# Shaping a nanobody against a DUF6894 protein

The target is a DUF6894 domain-containing protein from Methylobacterium, and the sequence used here may represent a single domain of it.

Target sequence: MPQRYYFRLVSAEGSVEDPTGVMAANLSQAQVNALAAIAELRAAGELTERSGSWTLEIRDHQGTLLRCLRLD

The site on the target combines a helical face, from Val32 to Ala44, with strand residues including Phe7, Leu9, Ser15 to Asp18, and Val22. Loops contribute Pro19, Glu46 and Leu47, among others.

Starting nanobody: EVQLVESGGGLVQPGGSLRLSCAASGFTLSDYYASWVRQAPGKGLEWIGRINTDGSTNYNPSLKSLVTISRDNSKNTLYLQMNSLRAEDTATYYCATINLVRGRRILLIYWGQGTTVTVSS

Residues are numbered sequentially along each chain, without an antibody numbering scheme. All structures and outcomes are computed, and none has been tested by experiment. Each round alters the current lead, the best design so far, and is judged against it.

## The CDR loops across the site

Round 1 changes binder arginine 104 to lysine and isoleucine 109 to leucine. The pair is predicted to be harmful and is dropped. In the starting CDR3, Arg104 forms salt bridges with target Glu46 and Glu49, while Ile109 rests against target Phe7, Val22 and Ala37. The variant cannot be placed reliably on the target. Charge and hydrophobicity are preserved, so shape may matter, but neither substitution can be singled out.

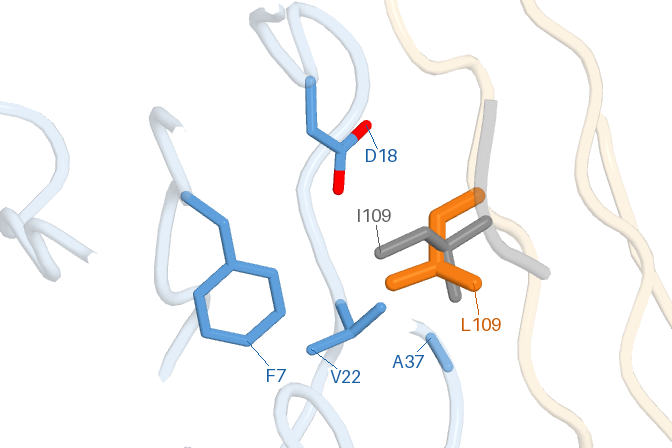
Binder isoleucine 109 to leucine, with the old side chain in gray, the new one in orange, and target Phe7, Asp18, Val22 and Ala37 in blue. These views use one predicted model apiece and draw its polar contacts as dashes; the text counts only contacts that most of the models share.

Round 2 changes binder tyrosine 33 to alanine and arginine 105 to serine. Predicted binding is reduced, and the starting design stays. Tyr33 in CDR1 lies against target Ala44 and hydrogen bonds to Glu46, while Arg105 in CDR3 pairs its backbone with that of target Glu17. No dependable complex emerges with the shorter side chains, and either loss could be responsible.

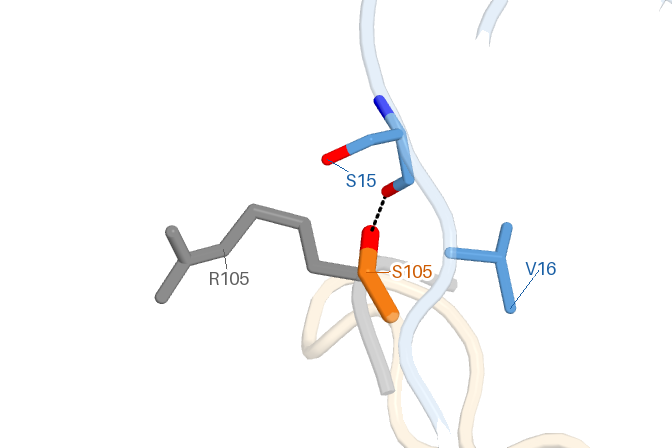
Binder arginine 105 to serine, beside target Ser15 and Val16.

## The ends of CDR3

In round 3, binder isoleucine 98 to valine is predicted to be beneficial, and the variant becomes the current lead. Valine keeps the contacts with Ala37 and Leu41 on the target helix, and binder Leu107 now reaches target Leu9. Removing a methyl group may let the loop settle more comfortably against the target.

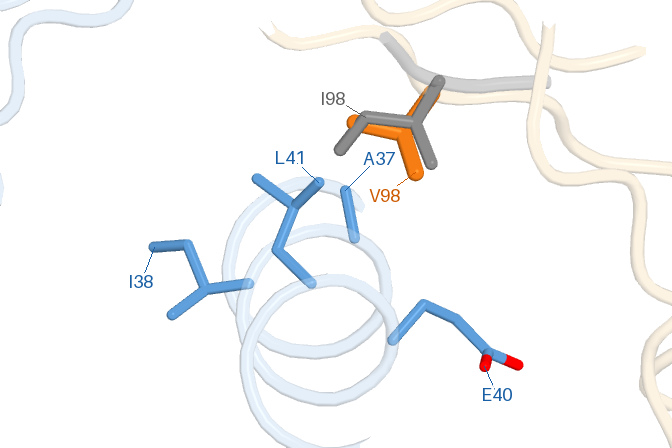
Binder isoleucine 98 to valine, facing target Ala37, Ile38, Glu40 and Leu41.

Round 4 takes binder tyrosine 110 to aspartate, which is expected to hurt greatly and is discarded. The tyrosine only grazes target Thr20, yet the variant has no reliable binding arrangement. So slight a contact does not explain the loss, although the ring might support the conformation of CDR3.

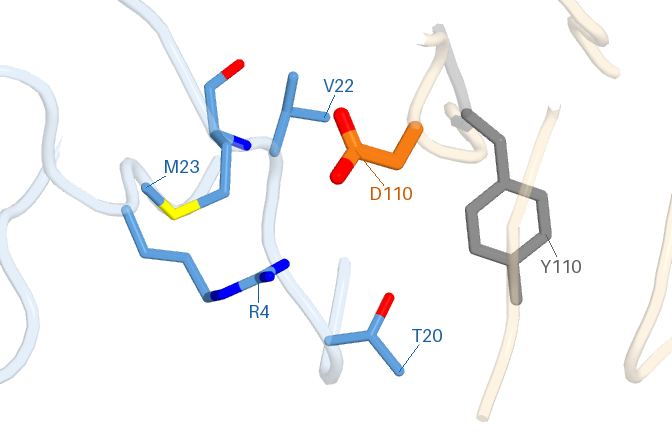
Binder tyrosine 110 to aspartate, overlaid on the earlier pose near target Arg4, Thr20, Val22 and Met23.

## CDR3 along the target strand

Round 5 changes binder leucine 107 to valine. This is computed to be strongly unfavorable, so leucine stays. Leu107 contacts target Leu9 through its side chain and hydrogen bonds to target Glu17, backbone to backbone. With valine the binder finds no convincing placement, perhaps because the shorter side chain cannot reach the hydrophobic surface beside the strand.

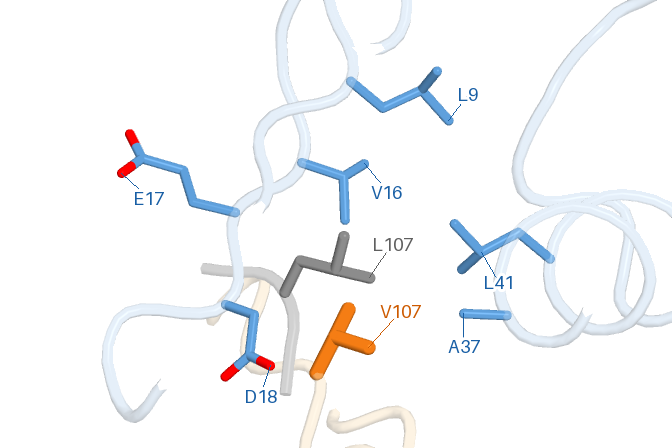
Binder leucine 107 to valine, among target Leu9, Val16, Glu17 and Leu41.

Round 6 changes binder leucine 107 to isoleucine. Predicted binding is improved, and the substitution is carried forward. The backbone bond to target Glu17 persists, while packing moves from target Leu9 to Val16, Asp18 and Leu41, spanning strand and helix. Isoleucine branches near the backbone as valine does but has the volume of leucine, which suggests that size and shape matter together.

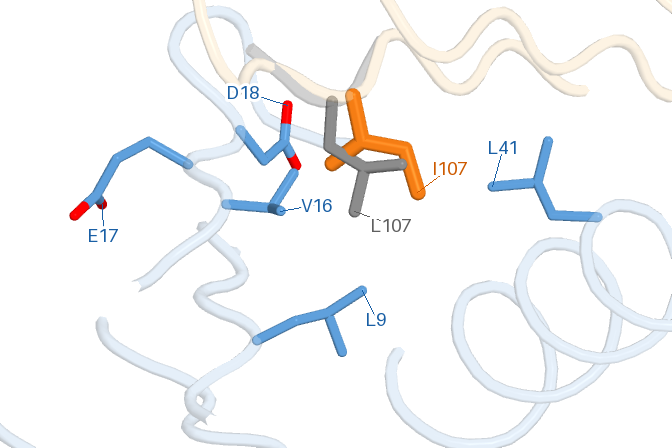
Binder leucine 107 to isoleucine, with target Leu9, Val16, Glu17, Asp18 and Leu41.

In round 7, binder arginine 105 to threonine is predicted to be very harmful and is not kept. In the current lead, Arg105 hydrogen bonds to the backbone of target Ser15 as well as pairing with Glu17. The variant yields no trustworthy complex. Threonine could in principle make the same backbone pairing, so the length or charge of arginine probably contributes.

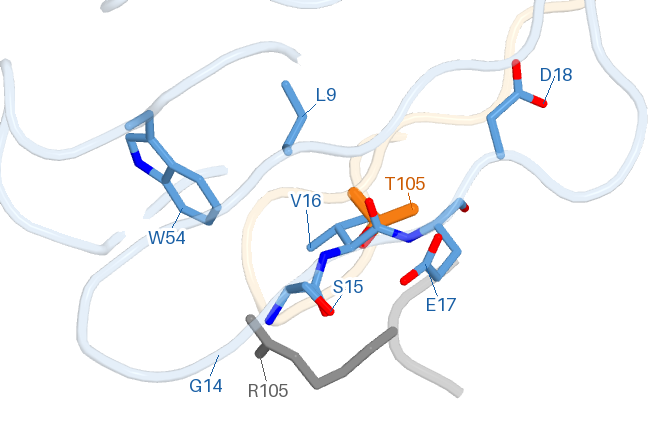
Binder arginine 105 to threonine, overlaid on the earlier pose near target Ser15, Val16, Glu17 and Trp54.

## CDR2 against the helix

Round 8 changes binder arginine 50 to tyrosine. Predicted binding is sharply reduced, and arginine is retained. Arg50 lies against target Glu40 and forms a salt bridge with it, whereas the tyrosine variant has no well-defined position on the target. A neutral, rigid ring is presumably a poor replacement for a flexible cation beside this carboxylate.

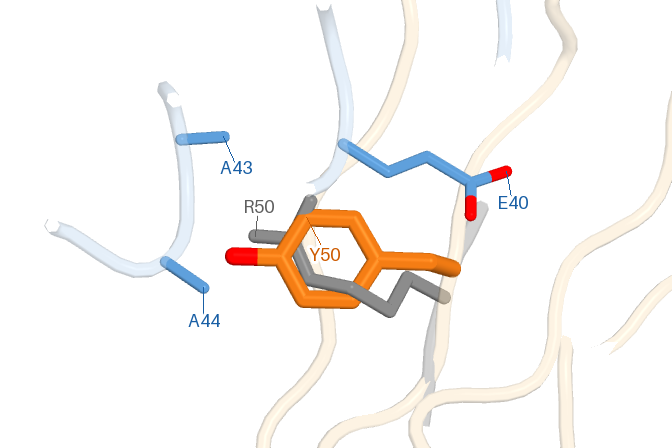
Binder arginine 50 to tyrosine, opposite target Glu40, Ala43 and Ala44.

## The middle of CDR3

Round 9 combines binder valine 101 to aspartate with isoleucine 106 to valine. Together they are predicted to be helpful, and both enter the current lead. Position 101 has no persistent target contact before or after, and Val106 rests on target Pro19 as isoleucine did. Nearby, binder Arg102 trades its salt bridge with target Glu46 for one with Glu49 and a hydrogen bond to the Glu46 backbone. Binder Ile107 also gains packing against target Glu17. The benefit may come from an adjustment of the loop, and cannot be assigned to either substitution alone.

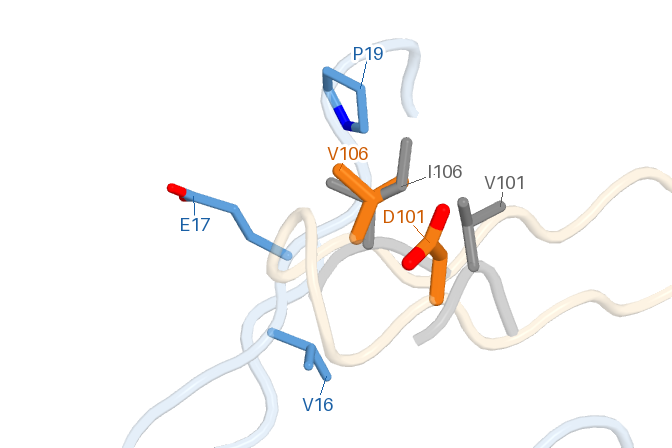
Binder valine 101 to aspartate and isoleucine 106 to valine, with target Val16, Glu17 and Pro19.

Round 10 takes binder arginine 105 to leucine, which is predicted to be highly deleterious and is set aside. Here Arg105 shows only its backbone bond to target Glu17, yet the leucine variant cannot be positioned with confidence. Taken with threonine, this suggests that a long, positive side chain suits the acidic strand, though the direct contacts do not establish why.

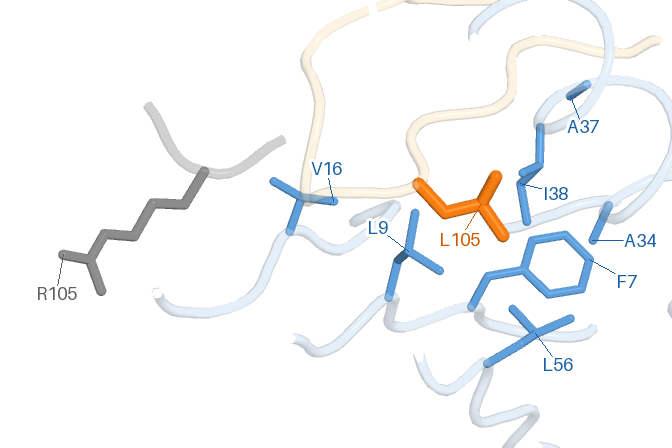
Binder arginine 105 to leucine, overlaid on the earlier pose with target Phe7, Leu9, Val16 and Ala37.

In round 11, binder isoleucine 107 to histidine is expected to hurt severely, so the current lead stands. Ile107 fits against target Val16, Glu17, Asp18 and Leu41, while histidine gives no credible bound structure. Its flat, polar ring probably matches this partly hydrophobic patch poorly.

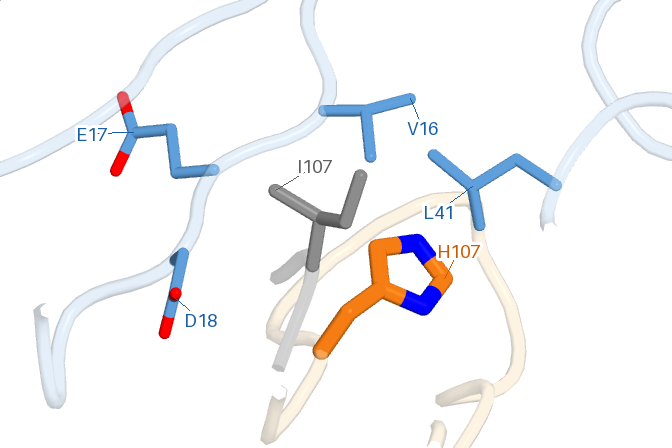
Binder isoleucine 107 to histidine, beside target Val16, Glu17, Asp18 and Leu41.

## The target's glutamates and Pro19

Round 12 changes binder serine 35 to arginine and valine 106 to leucine. The combination is computed to be very unfavorable and is rejected. Ser35 in CDR1 hydrogen bonds to target Glu40, whereas Arg35 forms salt bridges with Glu40 and Glu46 in a shifted complex. Leu106 meets target Glu17 instead of Pro19, binder Tyr33 loses its packing with target Leu41 and its hydrogen bond to Glu46, and binder Leu45 moves from target Val32 to Asn33. Either larger side chain could cause the shift, and the new salt bridges apparently do not compensate.

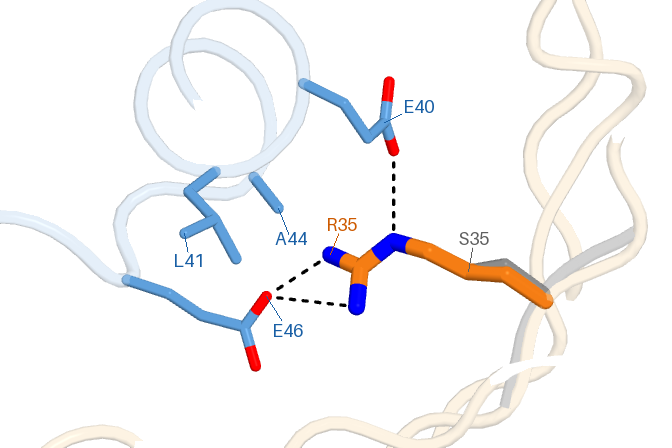
Binder serine 35 to arginine, with the old binder overlaid on the new pose near target Glu40, Leu41, Ala44 and Glu46.

Round 13 changes binder arginine 102 to lysine and valine 106 to threonine. The pair is predicted to be about neutral and is not adopted. Lys102 keeps the salt bridge with target Glu49 but lacks the hydrogen bond to the Glu46 backbone, and Thr106 only brushes target Val16, Glu17 and Pro19. Binder Ile107 gains target Leu9 and loses Asp18, while binder Leu100 leaves target Glu46. Preserving charge at 102 and shape at 106 may be enough to absorb these changes.

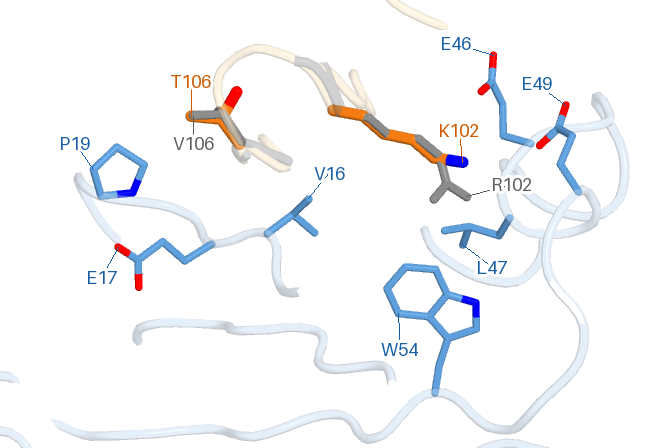
Binder arginine 102 to lysine and valine 106 to threonine, with target Val16, Glu17, Pro19, Glu46 and Glu49.

## The two arms of CDR3

Round 14 changes binder asparagine 99 to arginine. The substitution is expected to help and joins the current lead. Neither residue makes a lasting contact with the target, and binder Arg102 loses its hydrogen bond to the backbone of target Glu46. The contacts therefore do not explain the gain. Added positive charge near an acidic target is one possible cause.

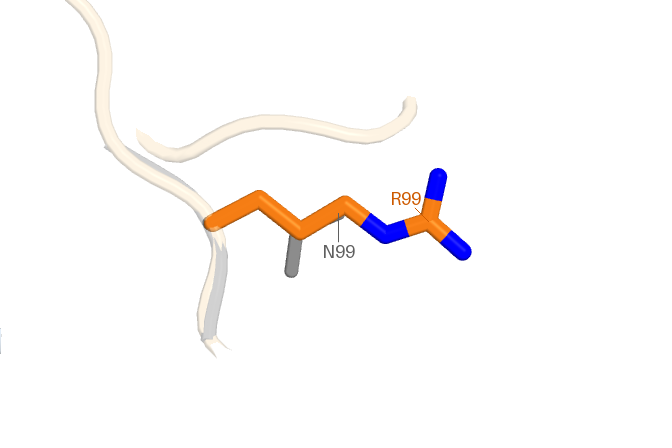
Binder asparagine 99 to arginine, with no target residue close enough to be drawn.

In round 15, binder isoleucine 107 to phenylalanine is predicted to be deleterious, and isoleucine remains. The variant keeps the contacts with target Val16, Glu17 and Asp18, including the backbone bond, and reaches Phe7 and Leu9 while giving up Leu41. Binder Arg50 also loses target Ala44, and binder Leu100 loses target Leu47. The bulky ring seems to gain strand contacts at the expense of the fit along the helix and adjoining loop.

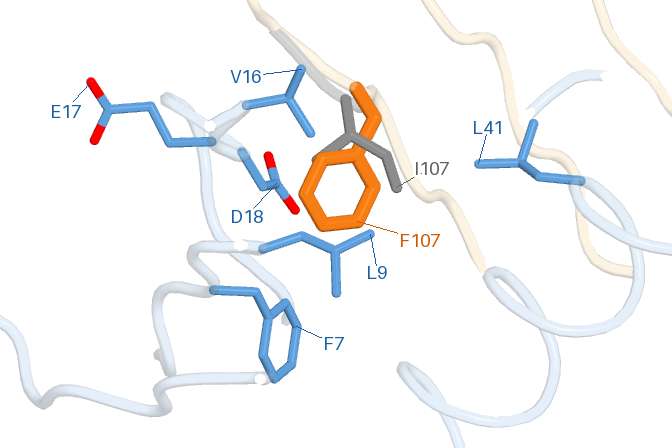
Binder isoleucine 107 to phenylalanine, among target Phe7, Leu9, Val16, Asp18 and Leu41.

## The helix and its hydrophobic flank

Round 16 changes binder tyrosine 33 to arginine and arginine 50 to glutamine. Predicted binding is greatly reduced, and neither is kept. Tyr33 covers target Leu41, Ala44 and Glu46, hydrogen bonding to the glutamate. Arg50 lies along target Ala43 and Ala44 and pairs its charge with Glu40. The variant has no clear binding mode, suggesting that a positive charge at 33 cannot replace this arrangement, although the two effects are not separated.

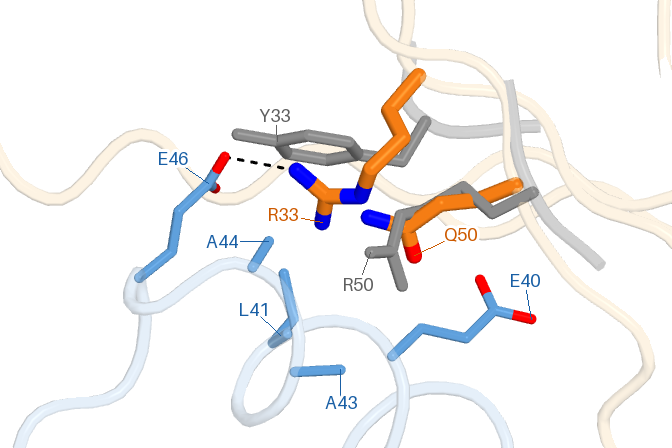
Binder tyrosine 33 to arginine and arginine 50 to glutamine, facing target Glu40, Leu41, Ala43, Ala44 and Glu46.

Round 17 takes binder isoleucine 109 to alanine, which is computed to be strongly unfavorable and is discarded. Ile109 fills the space between target Phe7, Val22 and Ala37, whereas alanine scarcely reaches Ala37. Elsewhere, binder Arg102 and Arg105 gain hydrogen bonds to the target backbone, but binder Ser35, Leu100 and Arg102 lose contacts with target Glu40, Leu47 and Trp54, respectively. An unfilled hydrophobic space is the likely cost.

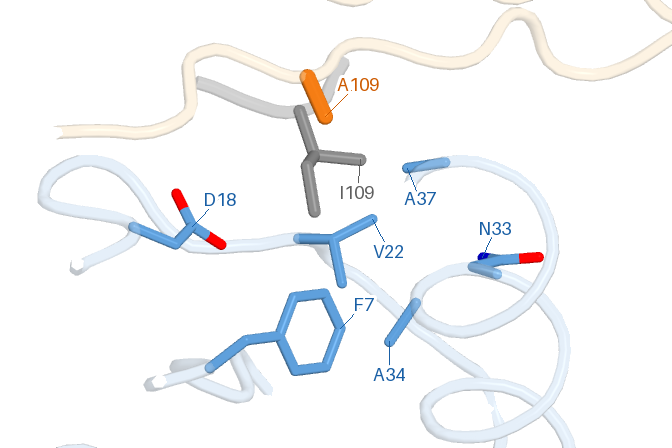
Binder isoleucine 109 to alanine, with target Phe7, Val22, Asn33 and Ala37.

## The interface as a whole

The best design is the lead from round 14, with predicted binding greatly improved over the start. It carries isoleucine 98 to valine, asparagine 99 to arginine, valine 101 to aspartate, isoleucine 106 to valine and leucine 107 to isoleucine.

Final nanobody: EVQLVESGGGLVQPGGSLRLSCAASGFTLSDYYASWVRQAPGKGLEWIGRINTDGSTNYNPSLKSLVTISRDNSKNTLYLQMNSLRAEDTATYYCATVRLDRGRRVILIYWGQGTTVTVSS

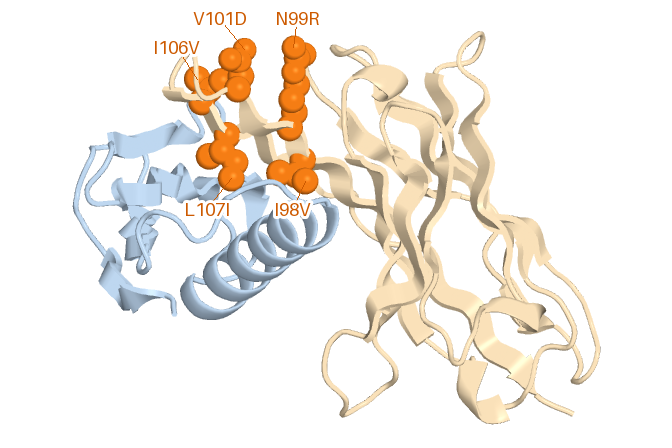
The final complex, with the target in pale blue, the binder in pale orange, and side chains that differ from the start as orange spheres.

The predictions favor a CDR3 that pairs its backbone with target Glu17 through positions 105 and 107 and presents well-fitted aliphatic side chains. Binder Val98 suits the helix, Ile107 spans strand and helix, Ile109 meets target Phe7, Val22 and Ala37, and Val106 covers target Pro19. Arginine is preferred at binder positions 105 and 99, although the contacts explain the first only partly and the second not at all.

Around target Glu40, the favored design retains the positive charge of binder Arg50 and hydrogen bonds from Ser35 and framework Trp47. Binder Tyr33 supplies both an aromatic surface and a hydrogen bond to target Glu46. Framework Leu45 and Trp111 cover the helix near target Val32, Asn33 and Ala36, though no framework position was varied.

The predictions argue against valine or the tested rings at binder position 107, alanine at 109, threonine or leucine at 105, tyrosine at 50, aspartate at 110, and enlarging 35 and 106 together. They favor side chains that engage the target's strands and helix together while leaving the polar contacts in place.